Designing an antibody Fv against an Oceanithermus antitoxin domain

A proline ends the target sequence, its rigid ring closing a short tail that runs out of the last helix. The target is an antitoxin Xre/MbcA/ParS-like toxin-binding domain-containing protein from Oceanithermus, and the binder is an antibody Fv. Every complex described here is a computed model, and every binding outcome is a prediction from such models, not a measurement.

Target sequence: MLTPVKELRSKRGRYDTRRIADYLGIPLKQVAEATRVSRQLLYQHPDAPKAQARAAAIERIIADLQTLYGSPEAVRAWMKTPAPVFGDQTAWEMIRLEPQGLEAVEAYVENLKEGNP

Starting design: VH: EVQLQESGPSLVKPSQTLSLTCSVTGDSITSGSLSWIRKFPGNKLEYMGYISKNGFTVYHPSLKSRISITRDTSKNQYYLQLNSVTTEDTATYYCASGKRNVWGAGTTVTVSS VL: DIVLTQSPATLSVTPGDSVSLSCRASQSVSRLLHWYQQKSHESPRLLIKYASERLSGIPSRFSGSGSGTDFTLSINSVETEDFGMYFCQQSSLQPYTFGGGTKLEIK

The two are predicted to dock like this:
Amino acid sequence: MLTPVKELRSKRGRYDTRRIADYLGIPLKQVAEATRVSRQLLYQHPDAPKAQARAAAIERIIADLQTLYGSPEAVRAWMKTPAPVFGDQTAWEMIRLEPQGLEAVEAYVENLKEGNP
Amino acid sequence: EVQLQESGPSLVKPSQTLSLTCSVTGDSITSGSLSWIRKFPGNKLEYMGYISKNGFTVYHPSLKSRISITRDTSKNQYYLQLNSVTTEDTATYYCASGKRNVWGAGTTVTVSS
Amino acid sequence: DIVLTQSPATLSVTPGDSVSLSCRASQSVSRLLHWYQQKSHESPRLLIKYASERLSGIPSRFSGSGSGTDFTLSINSVETEDFGMYFCQQSSLQPYTFGGGTKLEIK
Repeated sequence: MLTPVKELRSKRGRYDTRRIADYLGIPLKQVAEATRVSRQLLYQHPDAPKAQARAAAIERIIADLQTLYGSPEAVRAWMKTPAPVFGDQTAWEMIRLEPQGLEAVEAYVENLKEGNP
Repeated sequence: EVQLQESGPSLVKPSQTLSLTCSVTGDSITSGSLSWIRKFPGNKLEYMGYISKNGFTVYHPSLKSRISITRDTSKNQYYLQLNSVTTEDTATYYCASGKRNVWGAGTTVTVSS
Repeated sequence: DIVLTQSPATLSVTPGDSVSLSCRASQSVSRLLHWYQQKSHESPRLLIKYASERLSGIPSRFSGSGSGTDFTLSINSVETEDFGMYFCQQSSLQPYTFGGGTKLEIK
């Protein structure tokens, strides 16, 4: 229903990391960690090309979770609640800190979308 | 048409390893994830775990120490290993894919001396 | 673990009756609740995903409703092929869990 990807985009159509930070209620430095770029780069250029691939993946995760859980509050809680499946880390910590964490969270959310079993 | 078919032994002795194969026809296994589910006598279903299309696994915490879900993309097969089985592991085992909306027919495994 | 409690355990009806099957979760699962049918000697078949989304090929007499902790599967005018077991399953929190099932049987 909603097209949540649009509210996370700059006017040039690129993903805007400040809007991701605002949506999730987190500091921009954590988005820099998650997108594998310096905080200074994102401060100056929140839609920097170097951040785009991982920003796109994060935005897809957010959009999918909004569809599944129905509200921004539920999505934020999901991203920030420790879970045994992530070794008692949060999904957001996995994305930021683990070398394959973004891919692991993507795979987990894709499984949720498949209707499970 | 996508089909899943479980295969493996119908009788396993306690303390041995249960090994099952899920063979997939009609689609590449790289296109989606695969789950293993078992149904105990008395109609209780247990979600055992899954392997994602990218190879990431998620296991039921009670099975984590003795379960392994793997795949071989060249054979288009998935595998379940369950170590150190007891009579409580007697069940019908299914492989299932949510994306493909299909379950295998199931294979009944009895753990008995 | 999230416990799913299905009621009644057994529901005896005559073809043509309309029925409702209940699934109650021990904590909120949002809309991440799915319904399966399993007939004798068959594998489970997904009927409804995400509480209310009927899968393609499932007869319109099946419908699902609910959110949070209380969910209902409704069957309007039960047909003879509908007899069997019905399970709910949640995918909100690992480990994913199933309910204990409701047996729909002929009276």

Numbering runs sequentially along each chain and follows no antibody scheme. Binder residues carry the prefix VH or VL, and residues without a prefix belong to the target.

In the starting complex, the terminal P117 lies among VH S35, VH I37, VH Y47, VH A96 and VH W103. The VH loops reach along the last helix, from E103 to E114, while VL meets L68, Y69 and the helix end and tail. Each mutant is made from the working design, the best so far, and compared with it.

We begin with VH Y50L, in CDR-H2, where the tyrosine rests against N111. The mutant is predicted to bind more tightly and becomes the working design. Leucine keeps the N111 contact. Elsewhere, VH K53 gains a salt bridge to E110, and the backbones of VH S33 and VH G98 form hydrogen bonds to E114 and N116, although some contacts with T67, L68 and Y108 go. The smaller side chain probably lets VH settle more closely against the helix and tail.

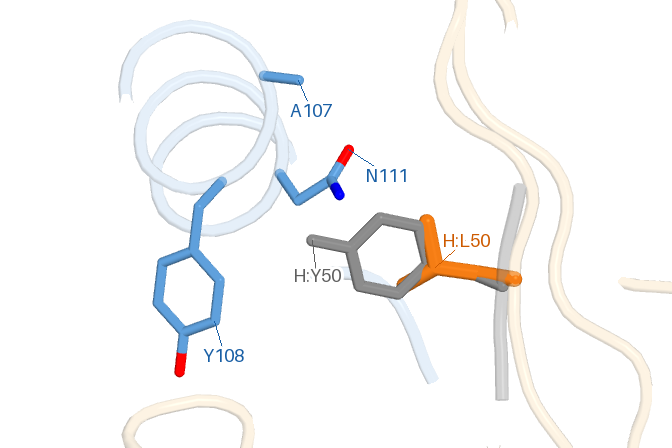
VH Y50L beside A107, Y108 and N111, with the old side chain gray, the new one orange and target residues blue. In every panel, a dashed line is a polar contact in that particular model; some don't hold up in repeat predictions, and the text doesn't count them.

VL L93V + VL Y96G changes two CDR-L3 residues: the leucine only grazes Y108, and the tyrosine lies against N116. The result is a large predicted loss, and the complex cannot be modeled with confidence. Removing a ring that supports the tail is a plausible cause, but this pair does not separate the two substitutions.

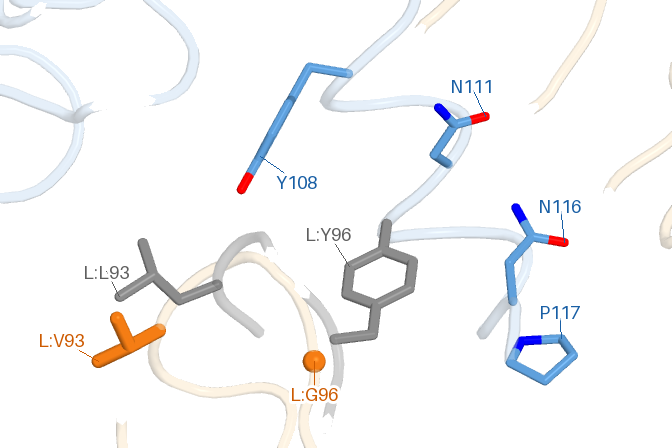
VL L93V + VL Y96G, laid onto the earlier design's pose, with Y108, N111, N116 and P117.

VH K99E reverses the charge of a CDR-H3 lysine that lies against E114. This mutant is predicted to bind far more weakly, and it has no reliable placement on the target. Charge repulsion is the likely reason, since the new carboxylate would face E114, with E110 one helical turn away.

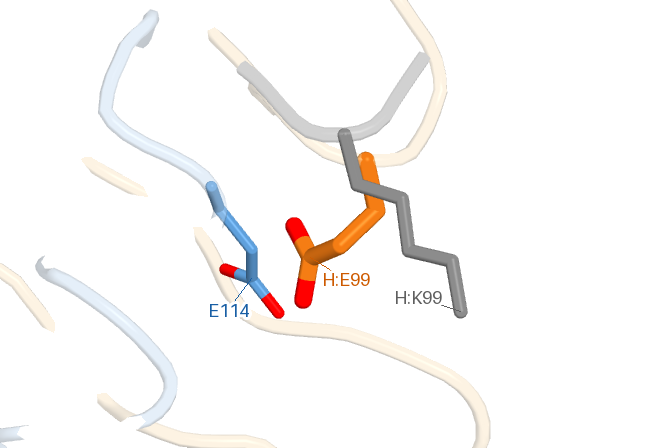
VH K99E with the target's E114.

Next comes VH V58F, in CDR-H2, where the valine touches V85. It brings a predicted gain and is carried forward. Phenylalanine keeps V85 and also reaches A107 and Y108, while VH S52 gains a hydrogen bond to N111 and the VL S92 backbone gains one to Y108. The ring seems to span a nonpolar patch between loop and helix that valine covers only in part.

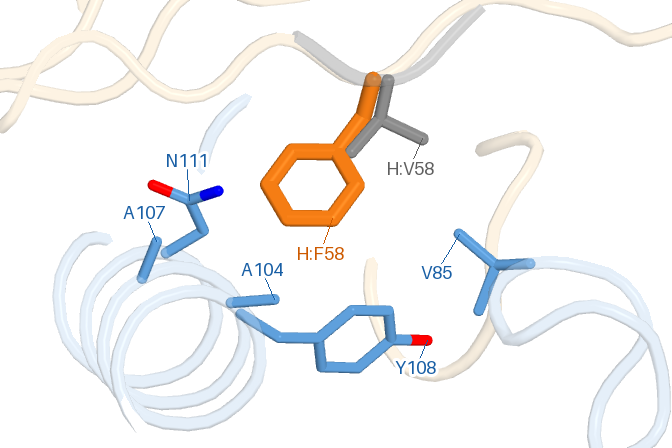
VH V58F with V85, A104, A107, Y108 and N111.

VL Q94G removes a CDR-L3 side chain that touches V85 and Y108, at a position whose backbone forms a hydrogen bond to Y108. Predicted binding is about the same, so the working design stays. The backbone bond survives, and VH F58 picks up F86 and A104. The glutamine side chain appears dispensable, perhaps because the phenylalanine covers the same patch.

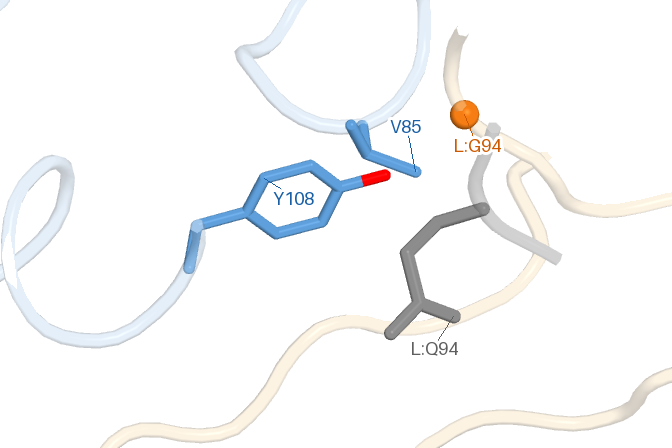
VL Q94G with V85 and Y108.

In CDR-H1, VH S33L replaces a serine that forms hydrogen bonds to N111 and E114, with its backbone also engaging E114. Binding is predicted to be much weaker, and no dependable model of the complex emerges. Leucine has no hydroxyl to offer these polar partners, and its bulk probably crowds them as well.

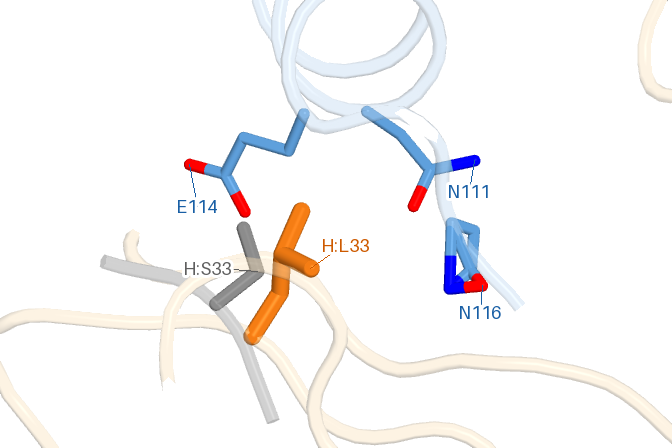
VH S33L with N111, E114 and N116.

VL S91N alters a CDR-L3 serine in only faint contact with L112, G115 and N116. The outcome is a predicted loss. Asparagine rests against L112 and VL gains contacts with L68 and Y69, but VH S52 loses its bond to N111 and VH F58 leaves A107. A small shift of the whole Fv may be responsible; the local contacts show no obvious fault in the asparagine itself.

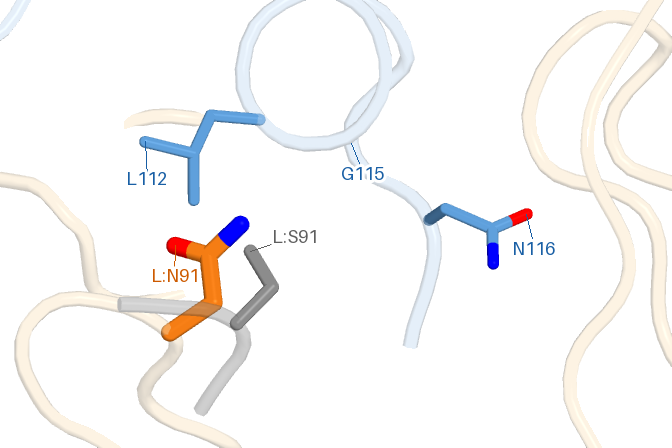
VL S91N with L112, G115 and N116.

VH K99R + VL Q94G changes the lysine beside E114 together with the glutamine on V85 and Y108. Predicted binding hardly moves, and the pair is not kept. Arginine forms salt bridges with E110 and E114, and glycine retains the backbone bond to Y108. Because VL Q94G is neutral alone, arginine seems an adequate stand-in for lysine here, though its salt bridges bring no evident benefit.

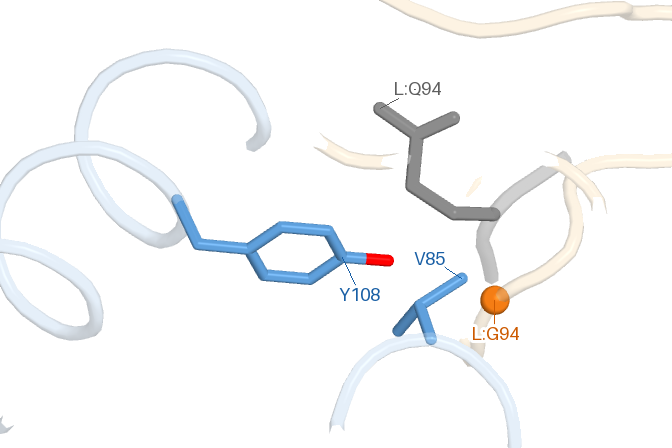
VL Q94G, one substitution of the pair, with V85 and Y108.

VH F58I puts a branched aliphatic side chain in place of the ring that touches V85, A107 and Y108. The mutant is predicted to bind more weakly. Isoleucine holds V85 and Y108 but misses A107, and the hydrogen bonds from VH S52 to N111 and from VL S92 to Y108 disappear. Since valine also falls short of phenylalanine, the patch seems to reward the reach and flat face of a ring beyond simple hydrophobicity.

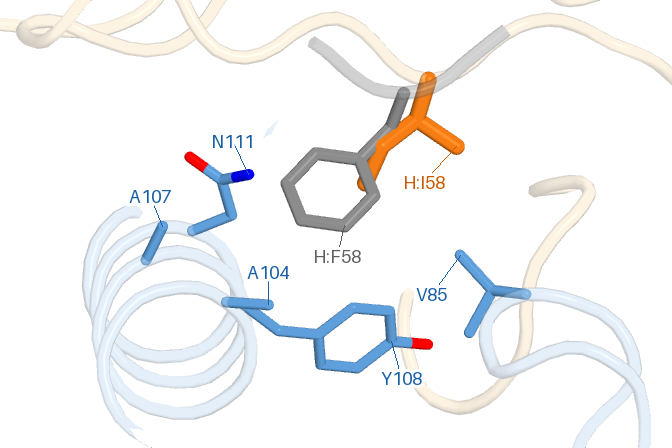
VH F58I with V85, A104, A107, Y108 and N111.

VH S35G + VH K99I acts on a CDR-H1 serine that touches P117 and forms a hydrogen bond to its backbone, and on the lysine beside E114. A large predicted loss follows. Glycine makes no lasting contact with the target, and isoleucine still touches E114 but carries no charge to complement it. Either the weakened hold on P117 or the missing positive charge could be the cause, or both.

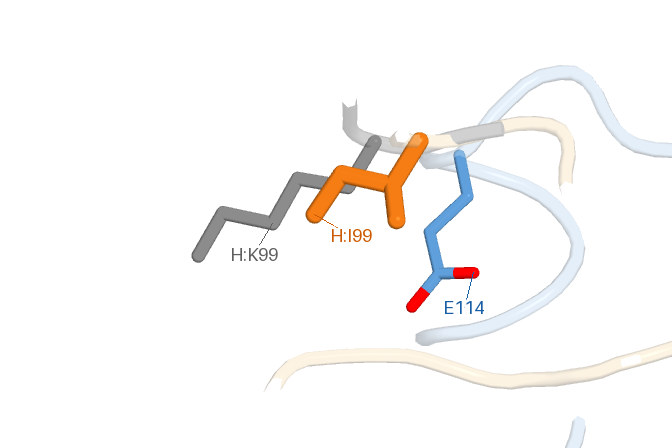
VH K99I, one substitution of the pair, with E114.

VL S91K puts a long, charged side chain where serine just brushes L112, G115 and N116. Predicted binding is essentially unchanged, and the serine stays. Lysine forms hydrogen bonds to N111 and to the backbones of N111, E114 and N116, and it touches L112 and P117. Meanwhile, the VH S33 backbone loses its bond to E114 and VH S52 loses N111. These losses, and the cost of burying a charge, may cancel the additions.

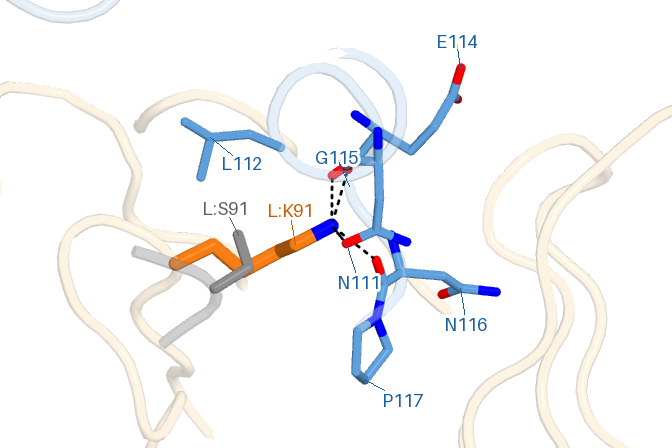
VL S91K with N111, L112, E114, G115, N116 and P117.

VH K53S + VL L93V changes a CDR-H2 lysine that forms a salt bridge with E110 and the leucine at the edge of Y108. The pair is predicted to bind more tightly and becomes the working design. Serine forms hydrogen bonds to E110 through both side chain and backbone, and VH S33 now reaches E110 too. Valine, like leucine, scarcely meets Y108. The new bonds around E110 offer a possible explanation, but neither substitution is tested alone.

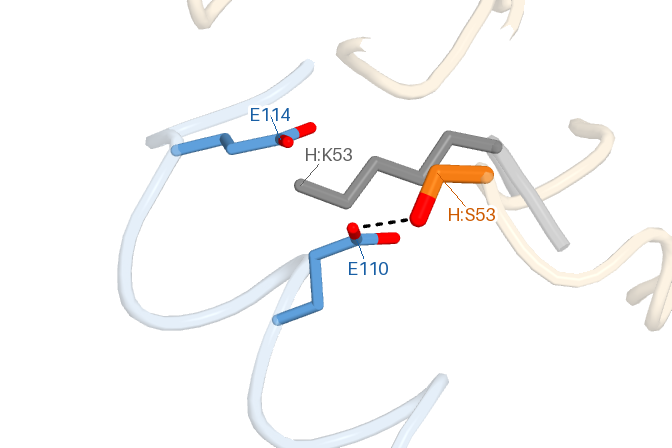
VH K53S, one substitution of the pair, with E110 and E114.

VH S53R then puts a positive charge where serine forms those hydrogen bonds to E110. There is no clear predicted change, so serine is retained. Arginine makes a salt bridge with E110, while VH S33 loses its bond to that glutamate. Apparently E110 can be served about equally well by hydrogen bonds or by a charged partner.

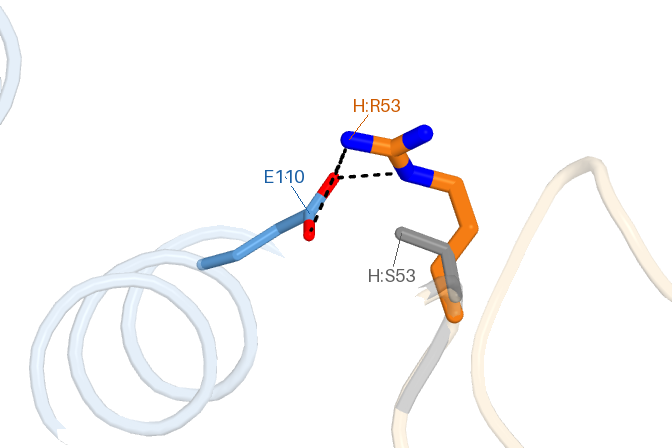
VH S53R with the target's E110.

VL S91N is now made in the current working design, where the serine touches G115. This time predicted binding stays level, and the substitution is again left out. Asparagine keeps the G115 contact and forms hydrogen bonds to the backbones of N111 and L112. The contrast with its earlier loss suggests that the effect of a substitution depends on the rest of the interface.

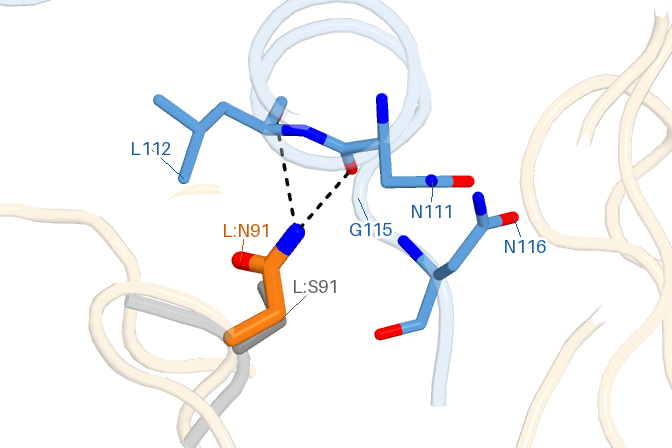
VL S91N with N111, L112, G115 and N116.

VH G98H adds a side chain to a CDR-H3 glycine whose backbone forms a hydrogen bond to N116. The mutant is predicted to bind much more weakly. Histidine touches E114, G115 and N116 and bonds to the G115 backbone, but the original bond to N116 is gone. VH S35 also loses its close fit with P117, and VL K49 its bond to the E114 backbone. The ring probably takes up room that the tail needs to seat properly.

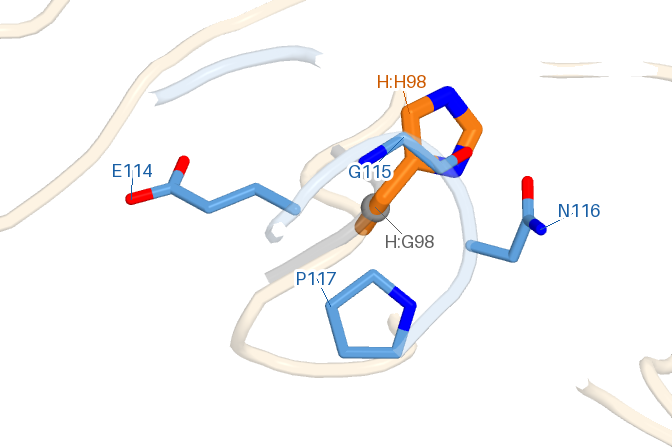
VH G98H with E114, G115, N116 and P117.

VL S92Q + VL V93S changes a serine whose backbone bonds to Y108 and the valine that lightly touches the same residue. The prediction is much the same as for the working design, which is retained. Glutamine keeps the backbone bond and adds a hydrogen bond to Y69, while serine remains marginal to Y108. This edge of the interface seems tolerant, perhaps because the bond to Y108 needs no particular side chain.

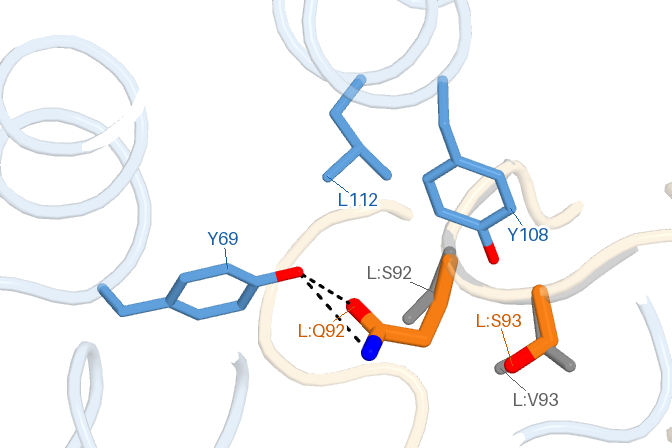
VL S92Q + VL V93S with Y69, Y108 and L112.

VH S33Y + VL Q89H replaces the serine bonded to E110, N111 and E114, and a CDR-L3 glutamine that touches P117 and bonds to the N116 backbone. The predicted loss is large. Tyrosine spreads across E110, N111, E114 and P117 and bonds to the N116 backbone, but makes none of the serine's hydrogen bonds. Histidine bonds to N116 and no longer touches P117. The result with VH S33L makes bulk at that position a likely cause, although the histidine may contribute.

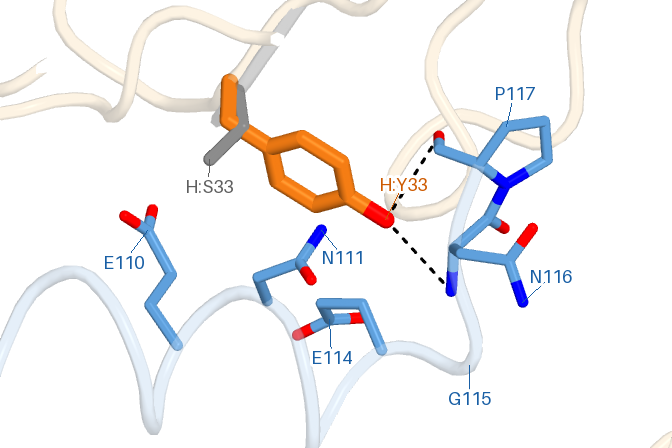
VH S33Y, one substitution of the pair, with E110, N111, E114, G115, N116 and P117.

VH L50Y + VH K99R restores tyrosine where leucine touches N111 and exchanges the lysine against E114. Here binding is predicted to be far weaker. Both new residues keep those contacts, but arginine forms no salt bridge, and hydrogen bonds are lost from VH S33 to E110, VH S35 to P117 and VH S52 to N111. Leucine's earlier advantage and the earlier tolerance of arginine point toward the tyrosine, though the two may act together.

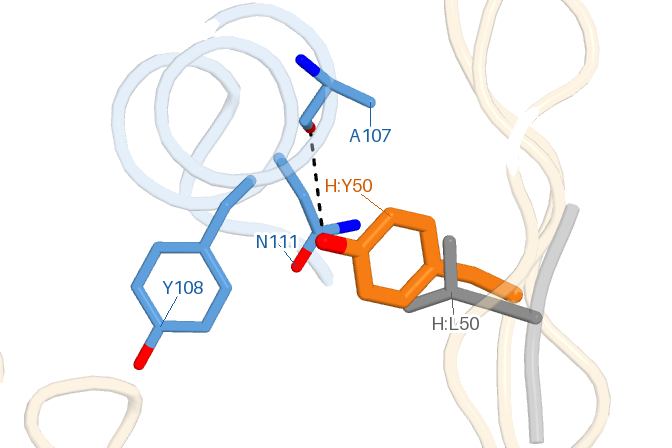
VH L50Y, one substitution of the pair, with A107, Y108 and N111.

The best design overall carries VH Y50L + VH K53S + VH V58F + VL L93V. It is predicted to bind far more tightly than the starting design, and its interface is modeled with confidence.

Final design: VH: EVQLQESGPSLVKPSQTLSLTCSVTGDSITSGSLSWIRKFPGNKLEYMGLISSNGFTFYHPSLKSRISITRDTSKNQYYLQLNSVTTEDTATYYCASGKRNVWGAGTTVTVSS VL: DIVLTQSPATLSVTPGDSVSLSCRASQSVSRLLHWYQQKSHESPRLLIKYASERLSGIPSRFSGSGSGTDFTLSINSVETEDFGMYFCQQSSVQPYTFGGGTKLEIK

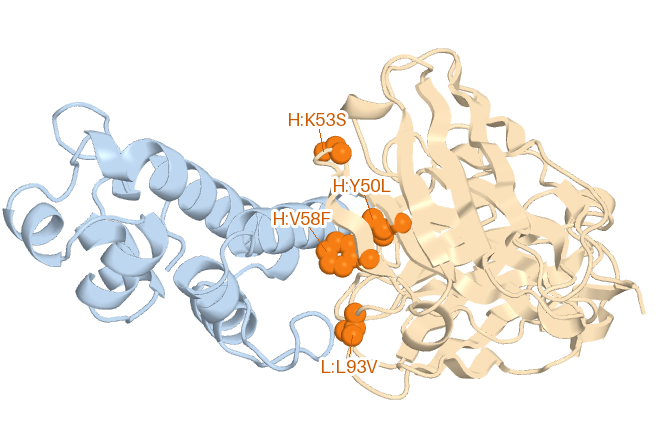
The whole final complex, with the target pale blue, the binder pale orange and the side chains that differ from the start as orange spheres.

For this target, the predictions favor a binder that cradles the tail and fits closely along the last helix. In the final model, P117 is held by VH S35, VH I37, VH Y47, VH W103, VL Q89 and VL Y96, while VL K49 and VL Y50 bond to the backbone just before it. Glycine at VH 98 leaves the tail room. The patch of V85, A107 and Y108 favors an aromatic ring at VH 58, whereas N111 favors leucine over tyrosine at VH 50. The polar face of E110, N111 and E114 calls for a small hydrogen-bonding serine at VH 33, a polar partner such as serine or arginine at VH 53, and a positive side chain at VH 99.

The predictions argue against bulk at VH 33 or VH 98, negative charge facing E114 and, less certainly, stripping the side chains from VH S35 or VL Y96. Positions VL 92 to VL 94 are more forgiving, and extra hydrogen bonds from VL 91 or VL 92 bring no predicted gain. A new contact is best judged together with the contacts it displaces.